# Designing a minibinder against zinc resistance-associated protein

The target is zinc resistance-associated protein.

Target sequence: MKMTFARKALLSAAVSAALLPVAMTATASPDRPEGPRHEGGEMRAELFDRAGIDAETREALKQAAMEHRQEVKELNDDFREQRMEILGEDGVAALERARHELREERINALVDKWELSDDERDAFNAARESFKEGAEALKAQDFENPEARHDAWRELMSSTRDQLAEILDERQLRELKHTMMPGHGDHPRGGPGEHRAHGHDKHHAPEA

Starting binder sequence: DLEDYAEDIVEKVLYKGADEEVIDDYIDALFDAANDTDDEDEQYYYDFFIQALDDYKADGDFDDDFIEYLFFLL

All structures and binding effects described here are computed, and none has been measured.

## 1. E21T

The first substitution replaces E21, in the binder's second helix, with a smaller, uncharged threonine. The glutamate has no consistent contact with the target. Predicted binding is essentially unchanged, and the starting design remains the current lead.

T21 finds no partner either. As the binder shifts, its D28 gains a salt bridge to target R69 while its D38 loses one to target R44, changes that may offset each other.

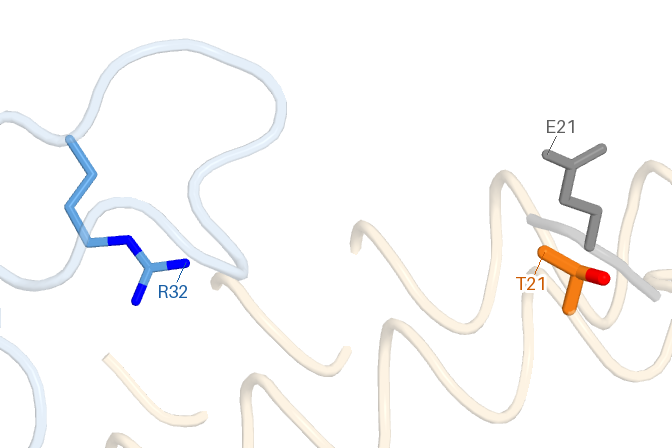
E21T is shown near target R32, with the old side chain in gray, the new one in orange and the target's residues in blue. Dashes in these pictures mark polar contacts in a single prediction; the discussion ignores those that don't recur across predictions.

## 2. D28N

Binder D28, also in helix 2, only grazes target R69. Asparagine keeps its shape but removes its charge. The calculation has no clear preference, so the substitution is not kept.

N28 brushes the same arginine, and the bridge from binder D38 to target R44 again disappears as the pose adjusts. So light a contact appears to depend little on charge.

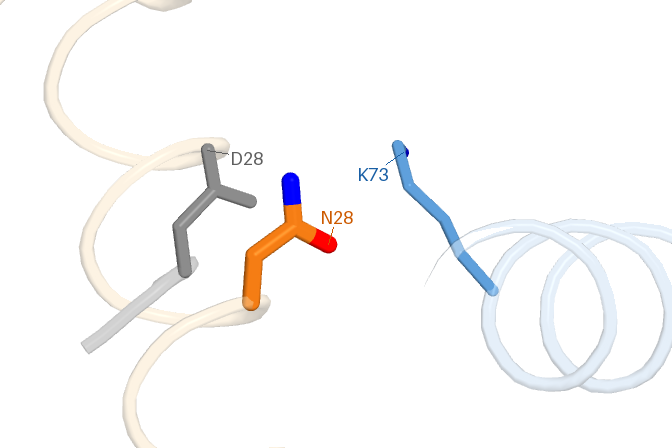
D28N is shown with target K73.

## 3. E42Q/L74A

This variant neutralizes E42 in helix 3 and shortens L74 at the binder's C-terminus. Neither residue has a regular partner on the target. Predicted binding is improved, and the pair is carried forward in the current lead.

Q42 still makes no lasting contact, and A74 just reaches target R161. The binder settles a little differently: its V10 meets target M157 and its D28 pairs with target R69, while the contacts of its D25, D32 and D38 with target P33, R69 and R44, respectively, are lost. The benefit may come from this repositioning, but it cannot be assigned to either substitution alone.

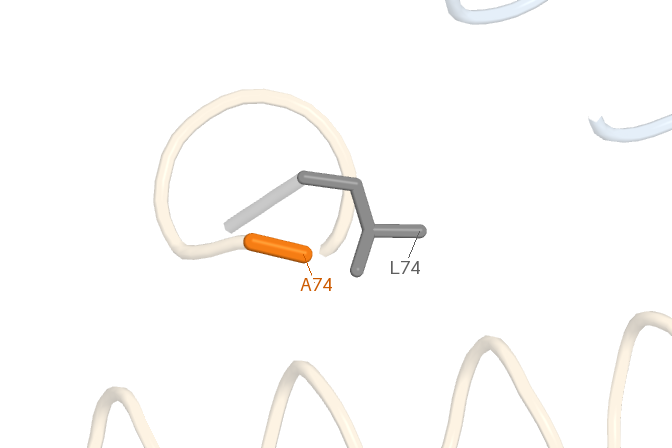
L74A is shown with no target residue close enough to be drawn.

## 4. F71P

In helix 4, binder F71 rests in a largely hydrophobic patch formed by target F131, M157, T160, R161 and L164. Replacing it with proline is computed to be unfavorable, and the current lead keeps its phenylalanine.

P71 reaches only F131 and T160, and the binder adopts a different pose. Proline offers much less surface to bury and lacks the backbone NH needed for helical hydrogen bonding. Poorer packing and a disturbed helix could both contribute.

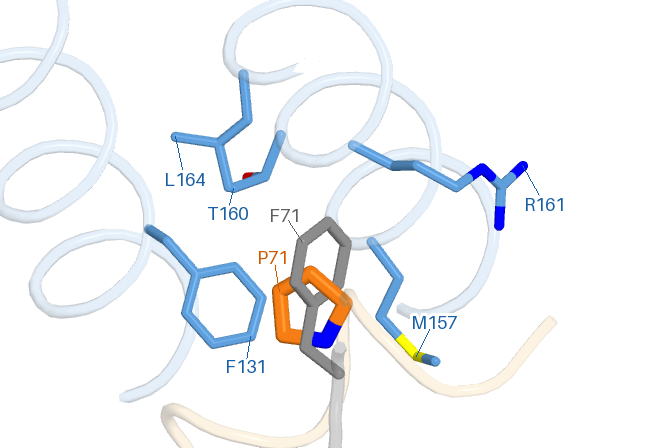
F71P is shown among target F131, M157, T160, R161 and L164.

## 5. A29F/F62Y

Binder A29, in helix 2, lies at the edge of contact with target R37. Binder F62, in the loop before helix 4, makes a backbone hydrogen bond to target K139. Enlarging both residues sharply reduces predicted binding, and the variant is dropped.

The calculation can no longer place the binder reliably, so there are no new contacts to interpret. A phenyl ring may not fit where alanine sat, or the added hydroxyl may disturb the loop, but the two possibilities cannot be separated.

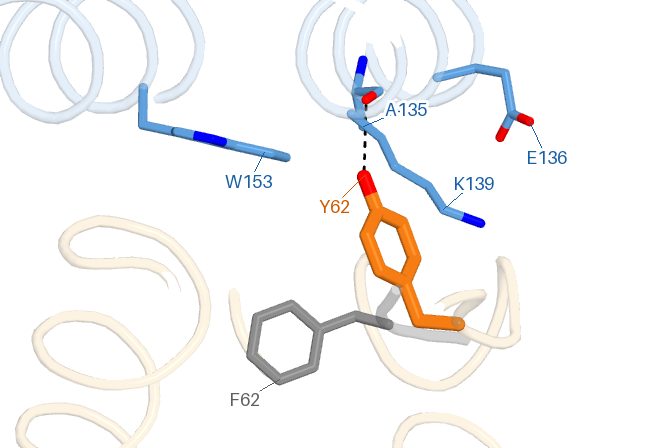
F62Y is shown with target A135, E136, K139 and W153.

## 6. K12Y

The next variant puts tyrosine in place of K12, a helix 1 residue of the binder that makes only glancing contact with target E34. Predicted binding stays about level, leaving the current lead in place.

Y12 does not engage the target, although a small shift lets binder Y44 hydrogen-bond to the backbone of target G183. An aromatic ring probably adds little without a surface to lie against.

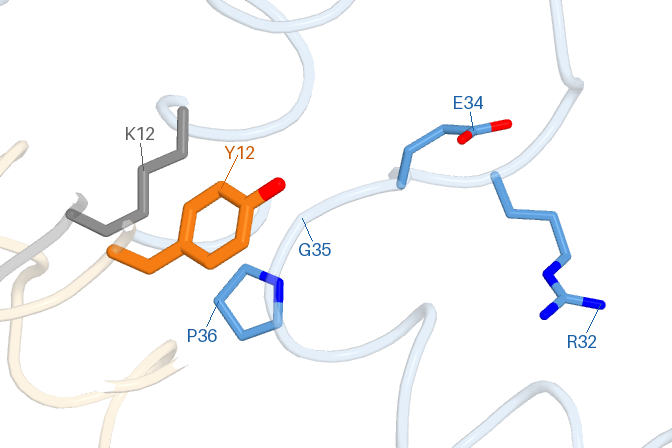
K12Y is shown with target R32, E34, G35 and P36.

## 7. D65R

Binder D65, in helix 4, forms a hydrogen bond with target H100 and a salt bridge with target R103. It nestles against both, though it also lies near the negatively charged target E104. Reversing its charge is disfavored by the calculation, and D65 is retained.

R65 loses these interactions and sits close to another positive residue, target R99. A new contact between binder K12 and target H38 in the shifted pose does not make up the difference. This basic stretch of the target appears to prefer an acidic partner.

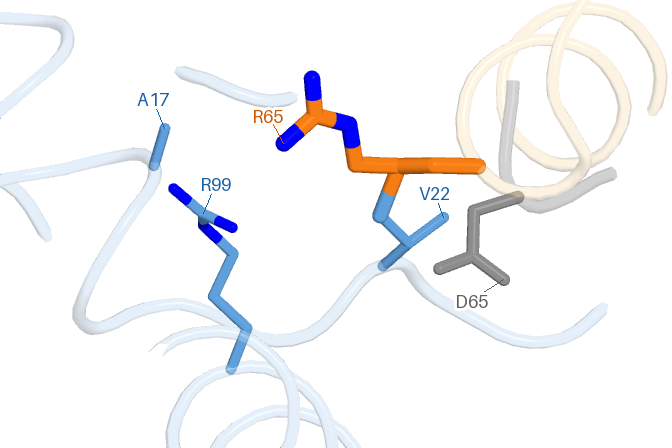
D65R is shown with target A17, V22 and R99, with the old binder superimposed on the new pose.

## 8. D36E

In the current lead, D36 of helix 2 lies against target R44 and forms a salt bridge with it. Glutamate preserves the charge and adds a methylene group. The computed effect on binding is negligible, and the substitution is set aside.

E36 has no persistent contact, while binder D64 moves against target E136. The bridge to R44 seems dispensable, consistent with the earlier variants that lose a different bridge to this arginine without a predicted penalty.

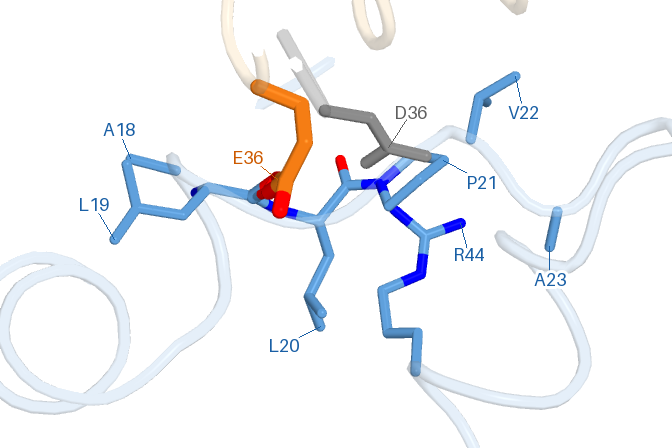
D36E is shown with R44 and the A18 to A23 stretch of the target.

## 9. D59E

The same lengthening is applied to binder D59, a helix 3 residue with no stable link to the target. Predicted binding is effectively unchanged, so the aspartate stays.

E59 is equally unengaged, and the small rearrangement adds a backbone hydrogen bond between binder V13 and target R149. A conservative exchange outside the interface probably has little to act on.

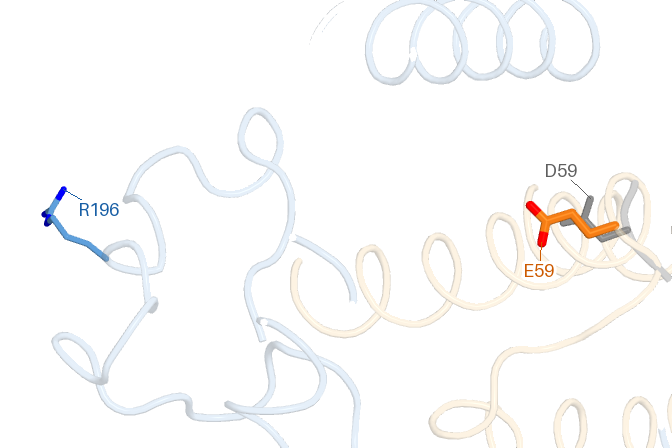
D59E is shown with target R196.

## 10. D4R

Binder D4, in helix 1, lies near target E39, placing like charges together. Arginine reverses the binder's charge at this site. The variant is neither clearly favored nor disfavored by the calculation and is not carried forward.

R4 does form a salt bridge with E39, and binder Y45 gains a hydrogen bond to target H184. However, binder Y15 loses its backbone hydrogen bond to target R149. The changes may cancel, or the new bridge may be too exposed to water to contribute much.

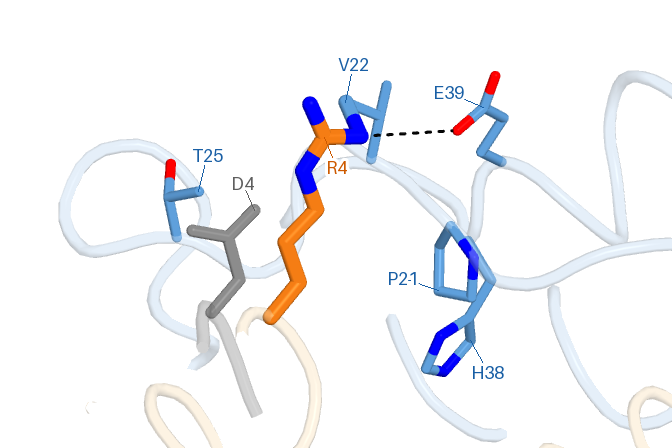
D4R is shown with target P21, V22, T25, H38 and E39.

## 11. D64V

Near the start of helix 4, binder D64 has mixed surroundings: it forms a salt bridge with target K139 but lies close to the acidic target E136. Substituting valine improves predicted binding, and V64 joins Q42 and A74 in the current lead.

The binder takes up a different pose, with V64 resting against target K132 and E136. Although their tips are charged, lysine and glutamate have hydrocarbon stems that can support a small nonpolar neighbor. This packing and the relief of repulsion plausibly outweigh the lost bridge, though the new pose may also contribute.

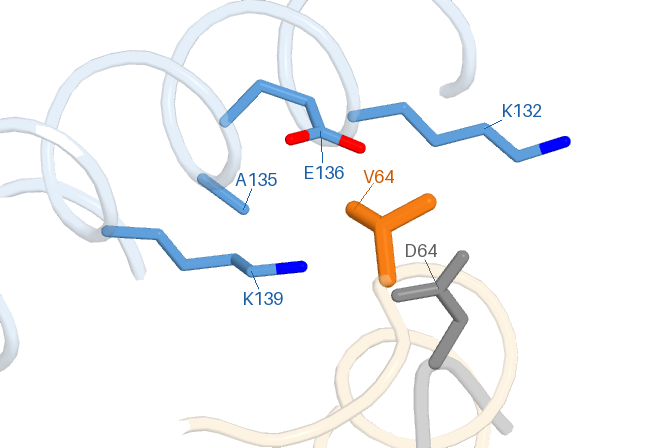
D64V is shown with target K132, A135, E136 and K139.

## 12. E20R

This variant reverses the charge of binder E20, in helix 2, which makes no sustained contact with the target. Predicted binding remains much the same, and the current lead stands.

The pose moves somewhat, but R20 also lacks a partner. In contrast to position 65, charge seems to matter little here.

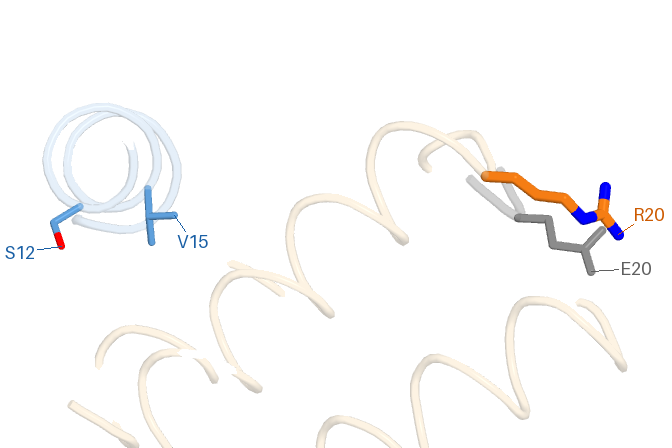
E20R is shown with target S12 and V15.

## 13. D54Y

Binder D54, in helix 3, only skims target R80. Exchanging it for tyrosine is computed to be favorable, and the variant becomes the current lead.

Y54 lies against target D77 and R80 and makes hydrogen bonds to D77 and to the backbone at N76 and D77. Tyrosine probably suits this polar surface because it combines a broad ring with a hydrogen-bonding tip, and it removes a negative charge near D77.

The accompanying shift brings binder Q51 into contact with target R80 and R83, and binder D24 against target K73. Binder D28 parts from target R69, and binder I67 from target A135.

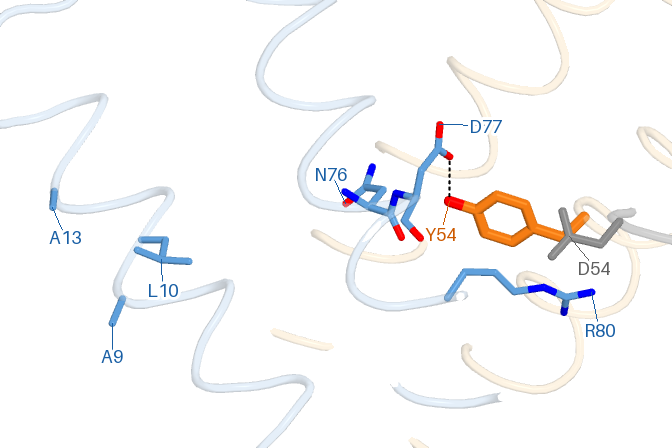
D54Y is shown with target A9, L10, A13, N76, D77 and R80.

## 14. Y5N/F71I

Binder Y5, in helix 1, has no regular target contact in the current lead, whereas binder F71 still occupies the patch between target F131 and L164. With asparagine and isoleucine in their respective places, predicted binding is reduced. Neither substitution is kept.

N5 remains unengaged. I71 retains target F131, M157, T160 and R161 but no longer reaches L164, and several contacts of binder helices 1 and 2 rearrange. Incomplete filling of the patch would agree with the proline result, although an effect of Y5N cannot be excluded.

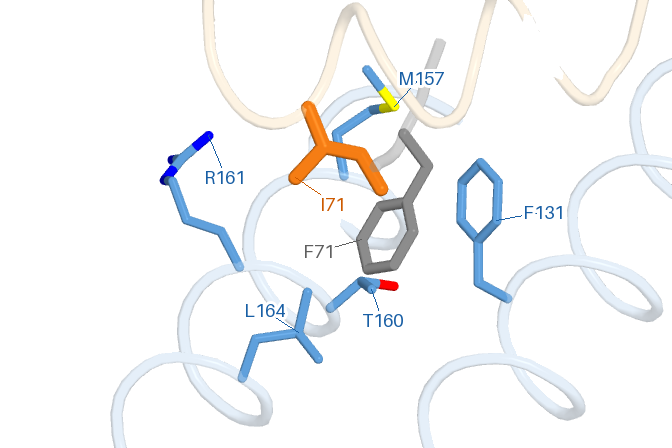
F71I is shown among target F131, M157, T160, R161 and L164.

## 15. Y54D/F72D

Here binder Y54, with its contacts to target N76, D77 and R80, reverts to aspartate. Aspartate also replaces binder F72, which sits in helix 4 against target I107, R128, L176 and M180. The calculation strongly disfavors the combination, and the current lead is retained.

No dependable bound arrangement emerges. The reversion presumably forfeits the tyrosine's interactions, while D72 would bring a charge into a mostly nonpolar pocket. Earlier designs with D54 do adopt a pose, which casts suspicion on F72D, but that substitution is not tested alone.

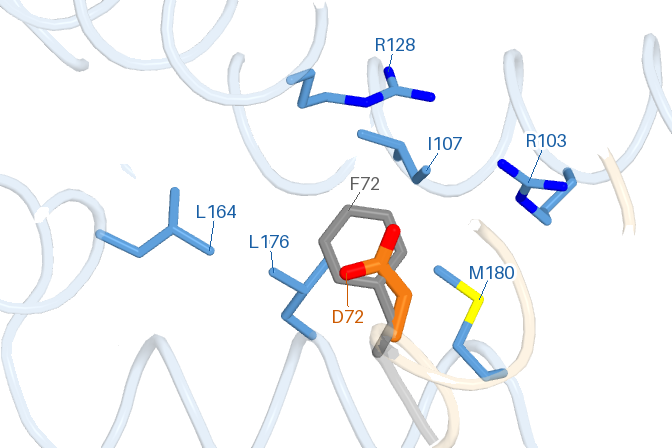
F72D is shown with target R103, I107, R128, L164, L176 and M180, with the variant superimposed on the earlier design's pose.

## The resulting design and the target's preferences

The best design is variant 13, which carries E42Q/D54Y/D64V/L74A. Its predicted binding is greatly improved over the starting design, and its interface is modelled with confidence.

Final binder sequence: DLEDYAEDIVEKVLYKGADEEVIDDYIDALFDAANDTDDEDQQYYYDFFIQALYDYKADGDFDVDFIEYLFFLA

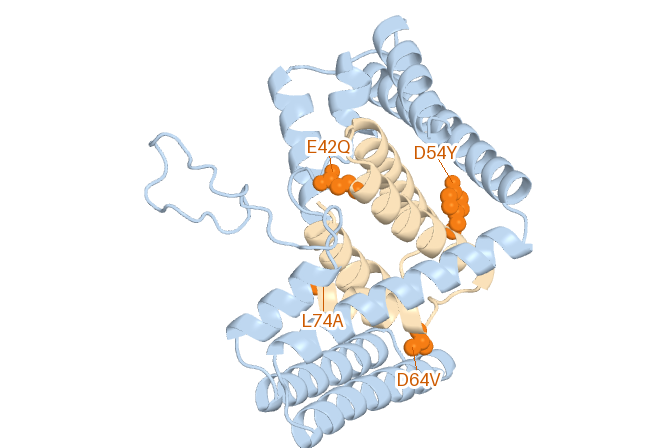
The whole complex is shown with the target in pale blue, the binder in pale orange and the side chains that differ from the start as orange spheres.

The predictions favor an interface anchored by binder helix 4, with large hydrophobic residues at 71 and 72. F71 covers the patch around target F131, M157 and L164, and F72 the one around target I107, L176 and M180. Beside them, the calculation prefers an acid at binder position 65, facing target H100 and R103, and a small nonpolar residue at 64, against target K132 and E136. In helix 3, it favors tyrosine at 54 for packing and hydrogen bonding around target N76, D77 and R80.

The modelled interface also includes salt bridges from binder E68 to target R103, R128 and K132, and packing of binder L14 and Y15 against target W153, though no variant tests these positions.

The predictions argue against proline at binder position 71 and a positive charge at 65. Paired variants also suggest caution about shrinking F71, making position 72 acidic, or enlarging 29 and 62 together. The substitutions tried at binder positions 4, 12, 20, 21, 28, 36 and 59 leave predicted binding about the same, even when they make or break a salt bridge.